# Antibody mutations against a Chlamydiota nucleotidyl transferase domain protein

The target was a polymerase nucleotidyl transferase domain-containing protein from Chlamydiota, or possibly one domain of it.

Target sequence: MLLKSASKILKQHKEELAEQGGRSLAIFGSVARNESTSKSDVDILIDFDSKRGVFAFVGLKSYLENLLDCNIDLVTKDALHPALKSKILCEAENVF

Starting antibody Fv, numbered sequentially along each chain: VH: QVQLQQSGAELVKPGASVKISCKASGYSLNRKIMNWVKQRPGKGLEWIGQINVVFGRTNYNGKFKGKATLTADKSSSTAYMQFSSLTSEDSAVYFCARYDEDEIGTFAYWGQGTTLTVSS VL: DIQMTQTTSSLSASLGDRVSISCRASQDDDDDLNWYQQKPDGTVKLLIHYTSNLASGVPSRFSGSGFGTDYSLTITNLEQEDIATYFCQQYYLIRYTFGAGTKLEIK

Computed backbone of the complex, before any changes:
């Protein structure tokens, strides 16, 4: 999955993603570095409305997996491993 | 590599139901979405809908919602499209199609087409 | 409600010619336009994605261009195997909209 393609599709669905609690989102990892293959996960950093709970988060992950037709690694800032946080935030490409 | 084999031609009467199949083979572990497209002479190509063949989630073109029902059997790698209450306007060639391995939104693999004729 | 318009329904040319097939979208969708080839036997294949990127195995005599709402597919050095119908297509909000097609015949 190319960064341009993933970003475009996610931007198109901004309103639906917001309705599910995704206030903003960025792509990181191999897709953001243009190193992805057809088997790569898409790594997504999301600002998620935590008041919606864990079932809503899993539902949003499932929605994204169907939307992009691939495995999604959906992560919040609070869930980033401290050792990786600076690297991830530096490479992340904001979508909205 | 990825091959889509569709069921054979169907000749049916108005008001009948029919079920068309599309079996995927070859390597495509990353793509789970099967798309369906209608082609009538003079009207070009129309997208009908899509199904995730693993989880069963569907998205339909509103024009075909209620007309077509998409299902799938993960164990046989087969997607199905069922029509109800057929009319002569449903006579067409129907294709299944899948995304490219690297990108979505583009139909890189197409079935051979299934001709449906609705005739009294 | 995206509409794709291919105003030329059929087109005749000679072997070795250069031809262009036009497609107009009712909305600008940032170069998200694809081209497909349907051979006379009914088989369909992807030619071009994202306006100008050739699909795997497509000869370099095929090219795509455009921006905004106006797009074209260009074929140079026409060969007999290029007898086909050509469709443009846009993807937007899990909707796929196709043009009506342009049939290419070789004189």
């Amino acid at each position: 999955m190319l960064l341009k393609s993933a970003s475009k599709i996610l931007k198109q669905h901004k309103e639906e993603l917001a309705e599910q609690g995704g206030r903003s989102l960025a792509i990181f990892g191999s897709v953001a570095r243009n190193e992805s293959t057809s088997k790569s996960d898409v790594d997504i950093l999301i600002d998620f409305d935590s008041k919606r709970g864990v079932f809503a988060f899993v539902g949003l992950k499932s929605y994204l997996e169907n939307l992009l037709d691939c495995n999604i690694d959906l992560v919040t800032k609070d869930a980033l491993h401290p050792a990786l946080k600076s690297k991830i935030l530096c490479e992340a490409e904001n979508v909205f | 590599q990825v091959q889509l084999q569709q069921s054979g031609a169907e000749l049916v009467k108005p008001g009948a139901s029919v079920k068309i199949s599309c079996k995927a083979s070859g390597y495509s572990l990353n793509r789970k979405i099967m798309n369906w497209v209608k082609q009538r002479p003079g009207k070009g190509l129309e997208w009908i809908g899509q199904i995730n063949v693993v989880f069963g989630r569907t998205n339909y073109n509103g024009k075909f919602k209620g007309k077509a029902t998409l299902t799938a059997d993960k164990s046989s790698s087969t997607a199905y499209m069922q029509f109800s209450s057929l009319t002569s306007e449903d006579s067409a060639v129907y294709f299944c199609a899948r995304y490219d391995e690297d990108e979505i939104g583009t139909f890189a693999y197409w079935g051979q087409g299934t001709t449906l004729t609705v005739s009294s | 409600d995206i509409q794709m318009t291919q105003t030329t329904s059929s087109l005749s040319a000679s072997l070795g010619d250069r031809v262009s097939i036009s497609c107009r979208a009712s909305q600008d969708d940032d170069d998200d336009l694809n081209w497909y080839q349907q051979k006379p036997d009914g088989t369909v294949k992807l030619l071009i994605h994202y306006t100008s990127n050739l699909a795997s195995g497509v000869p370099s005599r095929f090219s795509g261009s455009g921006f905004g709402t106006d797009y074209s597919l260009t074929i140079t050095n026409l060969e007999q195997e290029d007898i086909a119908t050509y469709f443009c297509q846009q993807y937007y909000l899990i909707r796929y909209t196709f043009g009506a097609g342009t049939k290419l015949e070789i004189k």

All structures and outcomes described here were computed rather than measured, and remain unverified predictions.

## The CDR3 loops

The first step was heavy-chain T106A, at a CDR-H3 threonine with no stable target contact. Predicted affinity rose, and the variant became the working design. Ala106 made no lasting contact either, but the backbone hydrogen bond of heavy-chain Asp102 moved from target Met1 to Leu2. Heavy-chain Glu103 let go of that leucine, and heavy-chain Ile33 gained packing against target Asn66. The benefit was probably indirect, through the way the loop settled.

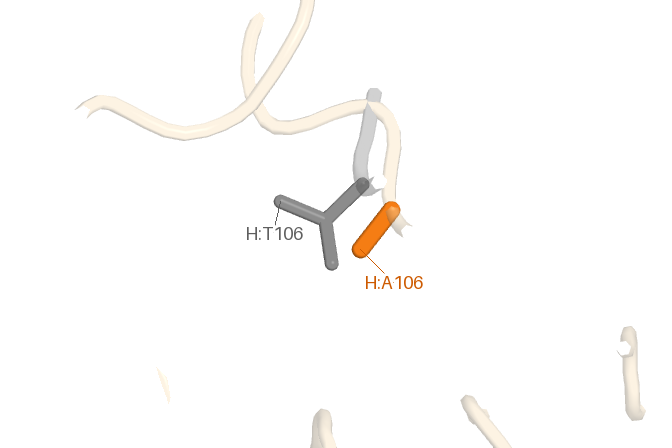
Heavy-chain T106A, with the old side chain gray and the new one orange; target residues, blue in other close-ups, are too distant to appear. Only one of the repeated predictions is pictured each time, with dashes for its possible hydrogen bonds; the discussion ignores those that don't recur across predictions.

Light-chain Y92N replaced a CDR-L3 tyrosine that lay against target Gln12. Computed binding went down sharply, and the mutation was dropped. The antibody could no longer be placed reliably. A small amide may be a poor substitute for a broad ring on this helix surface.

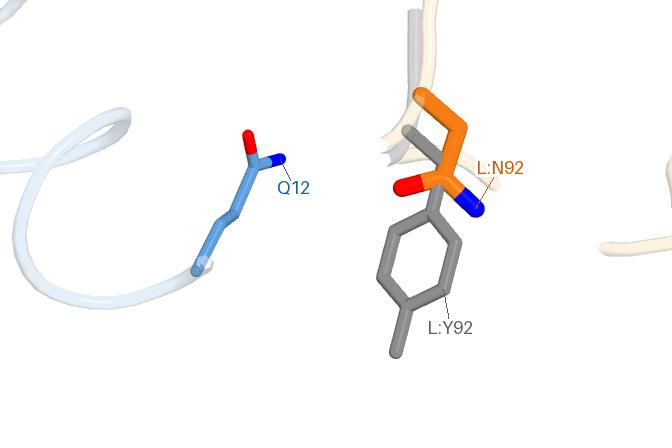
Light-chain Y92N beside target Gln12.

## CDR-H1 and CDR-L3

Heavy-chain I33T changed an isoleucine that packed against target Asn66 and Asp69 and bonded to the latter through its backbone. Predicted affinity fell, so isoleucine stayed. Heavy-chain Thr33 and Asn52 now hydrogen-bonded to target Asp69, and heavy-chain Arg57 formed a salt bridge with it. However, the aspartate lost packing and backbone bonds from CDR-H1, and the new polar contacts apparently did not repay that loss.

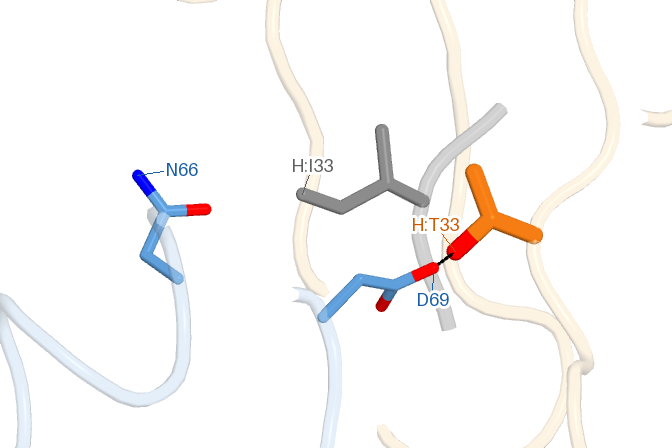
Heavy-chain I33T with target Asn66 and Asp69.

The next step paired heavy-chain N30T with light-chain I94L. The asparagine had bonded to the backbone of target Ser38 and touched Lys39, while the isoleucine had rested on target His13 and Leu67. The modelled interface deteriorated severely, and neither mutation was kept. No dependable pose emerged to show which was responsible.

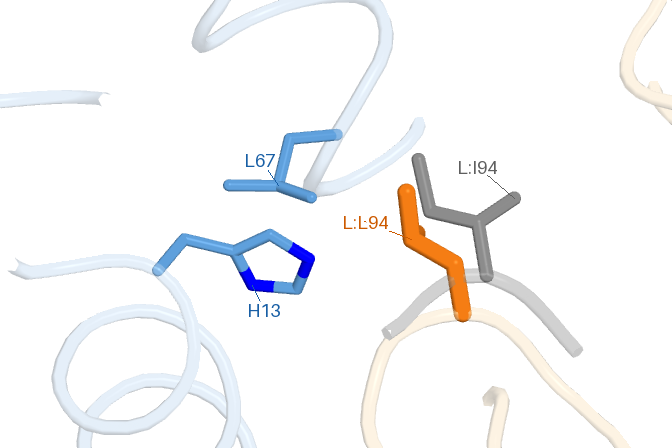
Light-chain I94L with target His13 and Leu67.

Heavy-chain R31H came with light-chain Y91V. The arginine had hydrogen-bonded to the backbone of target Leu68 and Asp69, and the tyrosine had covered target Ile9. Predicted affinity was far lower, and the working design stood. The binding pose was uncertain. Histidine may have lacked arginine's reach, or valine may have left Ile9 exposed.

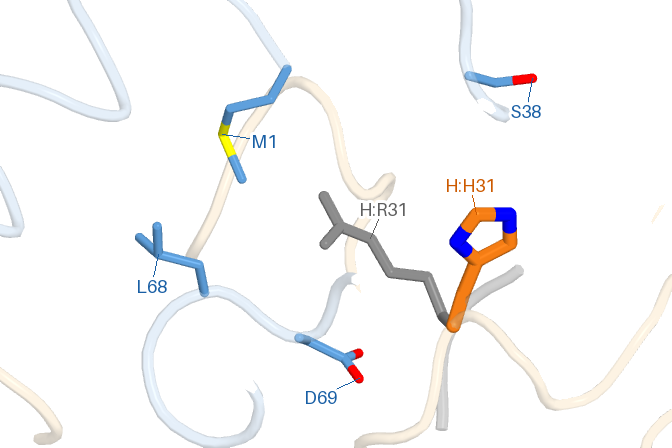
Heavy-chain R31H, laid onto the earlier design's pose, near target Met1, Ser38, Leu68 and Asp69.

## Around the target's N-terminus

Heavy-chain E103N and light-chain L93K were tried together. The glutamate had only grazed target Met1 and Ser5. The leucine had packed against target Gln12 and His13, with a backbone bond to Gln12. Computed binding went up, and both were carried forward. Asn103 hydrogen-bonded to target Ser5, whose hydroxyl suits a short amide, while Lys93 held target Gln12 but left His13. This step alone could not divide the credit.

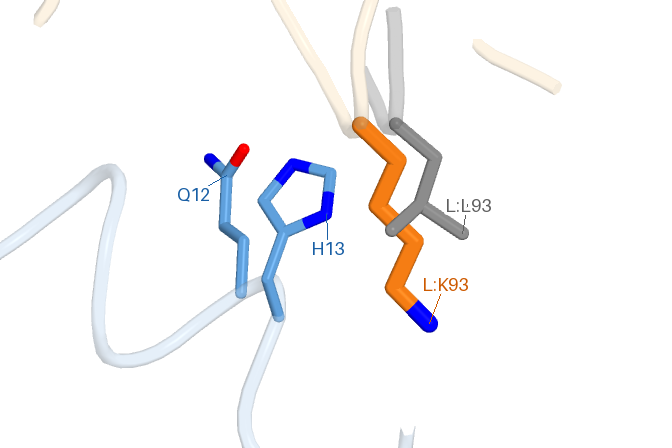
Light-chain L93K beside target Gln12 and His13.

Heavy-chain D102Y and light-chain D30A each replaced an aspartate. The former had packed and paired backbones with target Leu2, and the latter had touched target Lys8. The modelled interface improved, and both joined the working design. Tyr102 preserved the Leu2 contacts and also reached target Thr37, whereas Ala30 had no consistent partner. The larger ring plausibly helped by spanning two target loops.

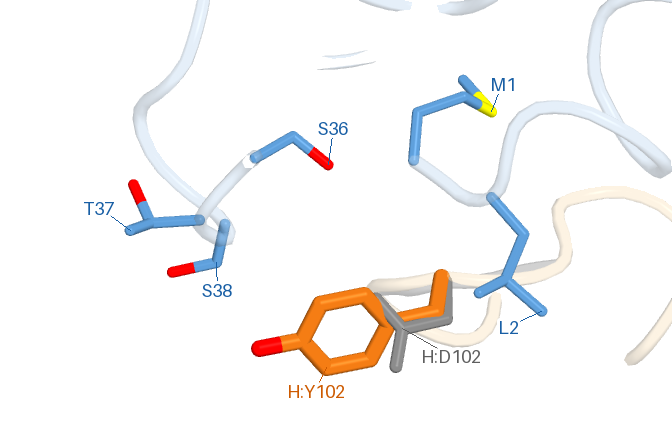
Heavy-chain D102Y among target Met1, Leu2, Ser36, Thr37 and Ser38.

## The light-chain loops and target Asp69

Heavy-chain R31Y was combined with light-chain I94G. The arginine had bonded to the backbone of target Asp69, and the isoleucine had contacted target His13 and Leu67. Predicted affinity fell steeply, and the pair was discarded. There was no trustworthy pose to inspect. Tyrosine cannot reproduce arginine's hydrogen bonding, and glycine offers no side chain for packing, so either could have mattered.

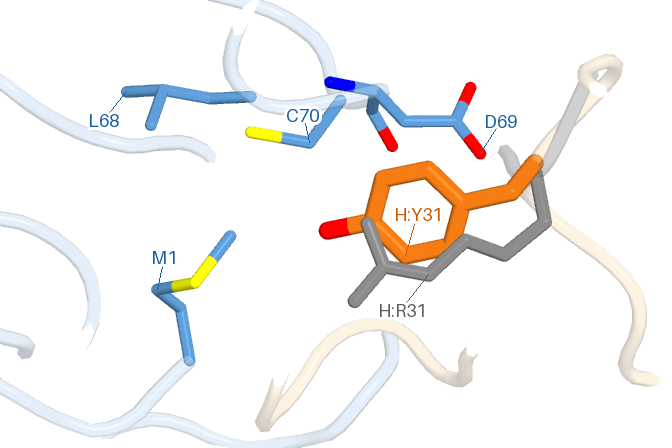
Heavy-chain R31Y, laid onto the earlier design's pose, near target Met1, Leu68, Asp69 and Cys70.

Light-chain K93L restored leucine where lysine had engaged target Gln12. Computed binding went down, so lysine remained. Leu93 regained target His13, while heavy-chain Asn30 lost its bond to the backbone of target Lys39. The local contacts did not explain the preference, but this reversal suggested that L93K had contributed to the earlier gain.

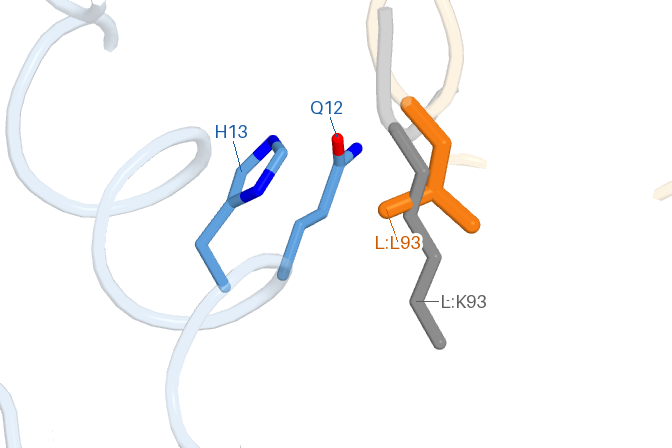
Light-chain K93L with target Gln12 and His13.

Light-chain A30D returned aspartate to a position where alanine had no regular contact. Predicted affinity was essentially unchanged, and alanine stayed. Asp30 touched target Lys8 again, without forming a salt bridge. This pointed to heavy-chain D102Y as the useful half of the earlier pair.

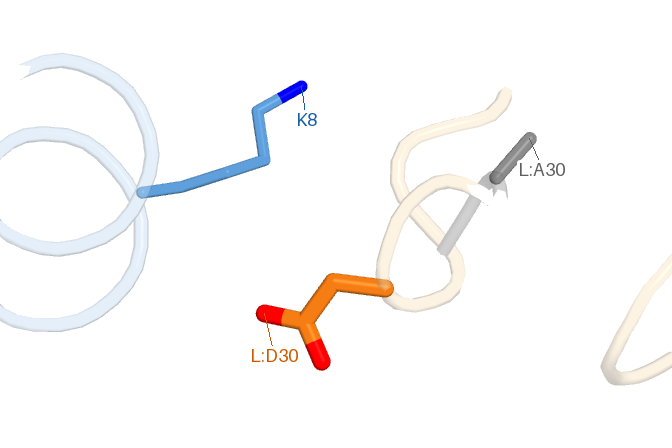
Light-chain A30D near target Lys8, with the old binder laid onto the new pose.

Heavy-chain Y99F accompanied light-chain I94L. The tyrosine had leaned on target Asp69, and the isoleucine on target His13 and Leu67. Computed binding held about level, and neither was adopted. Phe99 packed as before, suggesting that the hydroxyl was dispensable. Leu94 kept only target His13, to which light-chain Tyr91 gained a hydrogen bond. Tolerance of leucine here made heavy-chain N30T the likelier cause of their earlier joint loss, although the surrounding sequence differed.

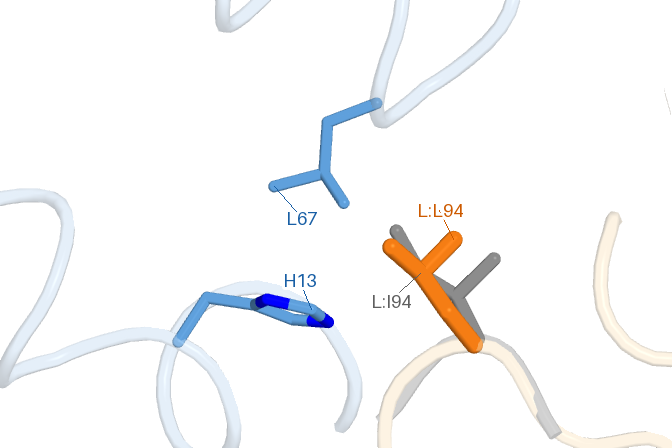
Light-chain I94L beside target His13 and Leu67.

Heavy-chain R31F was paired with light-chain Y50R. The original arginine had held target Asp69, while the tyrosine had lain across target Lys4 and Ser5, bonding to the Lys4 backbone. Predicted affinity was much lower, and both were set aside. No convincing pose was found. Phenylalanine's side chain cannot donate hydrogen bonds, and a new arginine near target Lys4 and Lys8 might have been repelled.

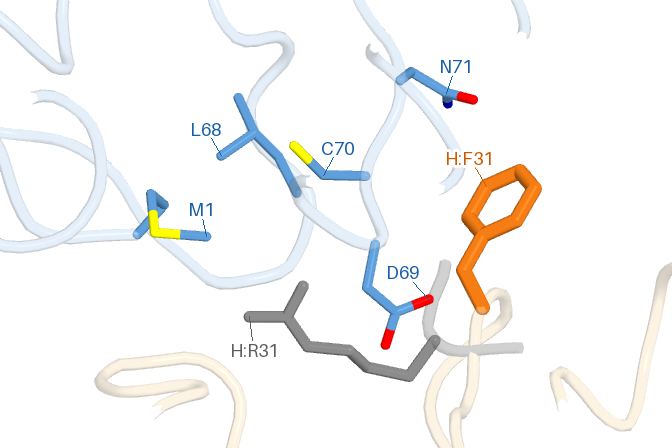
Heavy-chain R31F near target Met1, Leu68, Asp69, Cys70 and Asn71.

## The heavy-chain loops

Heavy-chain K32R altered a lysine whose backbone bonded to target Asp69. Predicted affinity barely moved, and lysine was retained. Arg32 kept that bond and added another to target Asn71, which perhaps only replaced a bond to water.

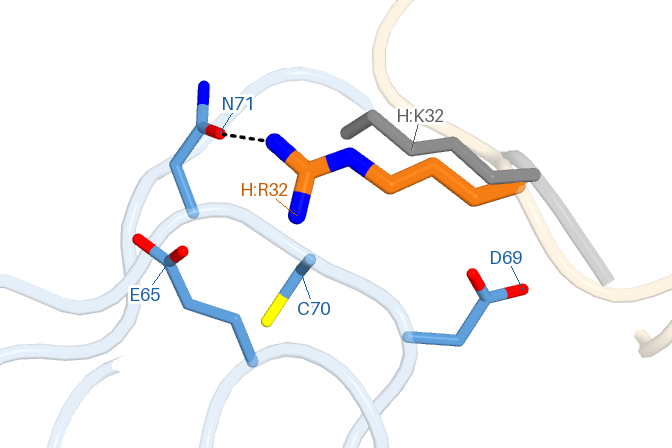
Heavy-chain K32R with target Glu65, Asp69, Cys70 and Asn71.

Heavy-chain R57Y replaced a CDR-H2 arginine that bonded to the backbone of target Ser62 and packed against Asn66. Computed binding stayed about the same, leaving the working design unchanged. Tyr57 preserved only the packing, so the hydrogen bond probably contributed little.

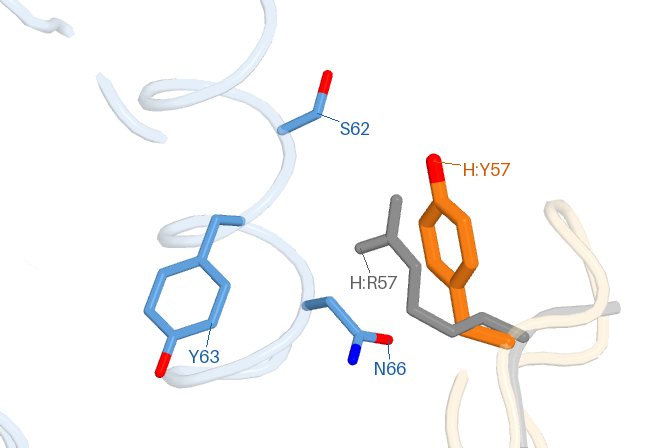
Heavy-chain R57Y beside target Ser62, Tyr63 and Asn66.

Heavy-chain N52S/I104W changed an asparagine bonded to target Asn66 and an isoleucine nestled among target Met1, Ile9 and Leu68. The modelled interface deteriorated greatly, and the pair was rejected. Ser52 bonded to target Asp69 instead, and Trp104 added target Ser5 and Ala6 to its neighbours. Meanwhile, heavy-chain Arg31 and Ile33 lost their hydrogen bonds with target Asp69. Either the bulky indole or the serine's new bond may have disturbed the fit of CDR-H1.

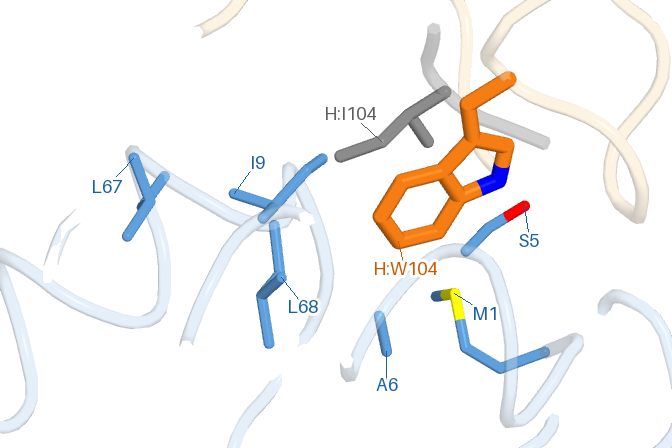
Heavy-chain I104W among target Met1, Ser5, Ala6, Ile9, Leu67 and Leu68.

Heavy-chain I33T/N103H replaced the isoleucine on target Asn66 and Asp69 and the asparagine bonded to target Ser5. Predicted affinity fell sharply, and neither was kept. Thr33 again bonded to target Asp69 as CDR-H1 backbone bonds disappeared, while His103 scarcely reached target Ser5. The drop exceeded that of I33T alone, hinting at a cost from histidine, though the working design had changed in between.

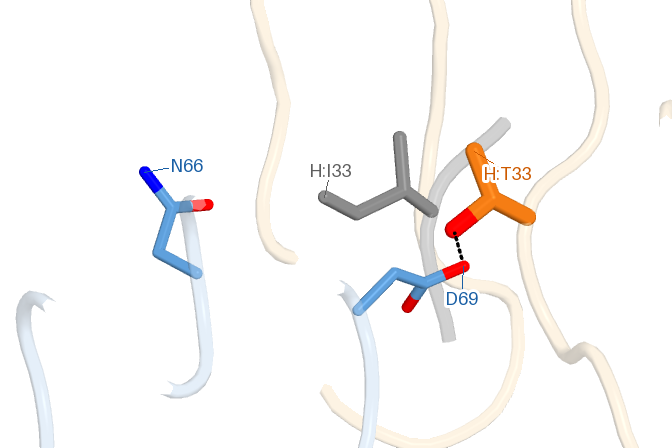
Heavy-chain I33T beside target Asn66 and Asp69.

## The whole interface

The best design carried heavy-chain D102Y/E103N/T106A and light-chain D30A/L93K. Its predicted affinity was far higher than that of the start, and its interface was modelled with moderate confidence.

Final sequence: VH: QVQLQQSGAELVKPGASVKISCKASGYSLNRKIMNWVKQRPGKGLEWIGQINVVFGRTNYNGKFKGKATLTADKSSSTAYMQFSSLTSEDSAVYFCARYDEYNIGAFAYWGQGTTLTVSS VL: DIQMTQTTSSLSASLGDRVSISCRASQDDADDLNWYQQKPDGTVKLLIHYTSNLASGVPSRFSGSGFGTDYSLTITNLEQEDIATYFCQQYYKIRYTFGAGTKLEIK

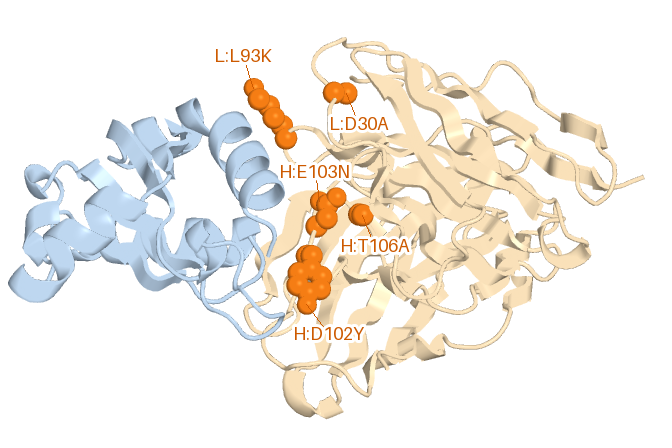
The final complex, with the target pale blue, the binder pale orange and side chains that differ from the start as orange spheres.

Around target Asp69 and Asn66, the predictions favored preserving the CDR-H1 backbone bonds, together with heavy-chain Arg31, hydrophobic Ile33 and the amide of Asn52. Near the target's N-terminus, they favored a heavy-chain loop with aromatic Tyr102, aliphatic Ile104, small Ala106 and probably the short polar Asn103. Along the target's first helix, the preferred light chain offered tyrosines at 50, 91 and 92, lysine at 93, an aliphatic residue at 94, and Asp32 for a salt bridge with target Lys8. Light-chain position 30 and heavy-chain positions 32, 57 and 99 tolerated the alternatives tried.

The predictions disfavored heavy-chain Thr33 and light-chain Asn92 and Leu93. They also argued against rings at heavy-chain 31, heavy-chain Thr30, Ser52, His103 and Trp104, and light-chain Arg50, Val91 and Gly94, although these were tried only in pairs. Above all, extra contacts did not raise predicted affinity when they came at the expense of CDR-H1's hold on target Asp69.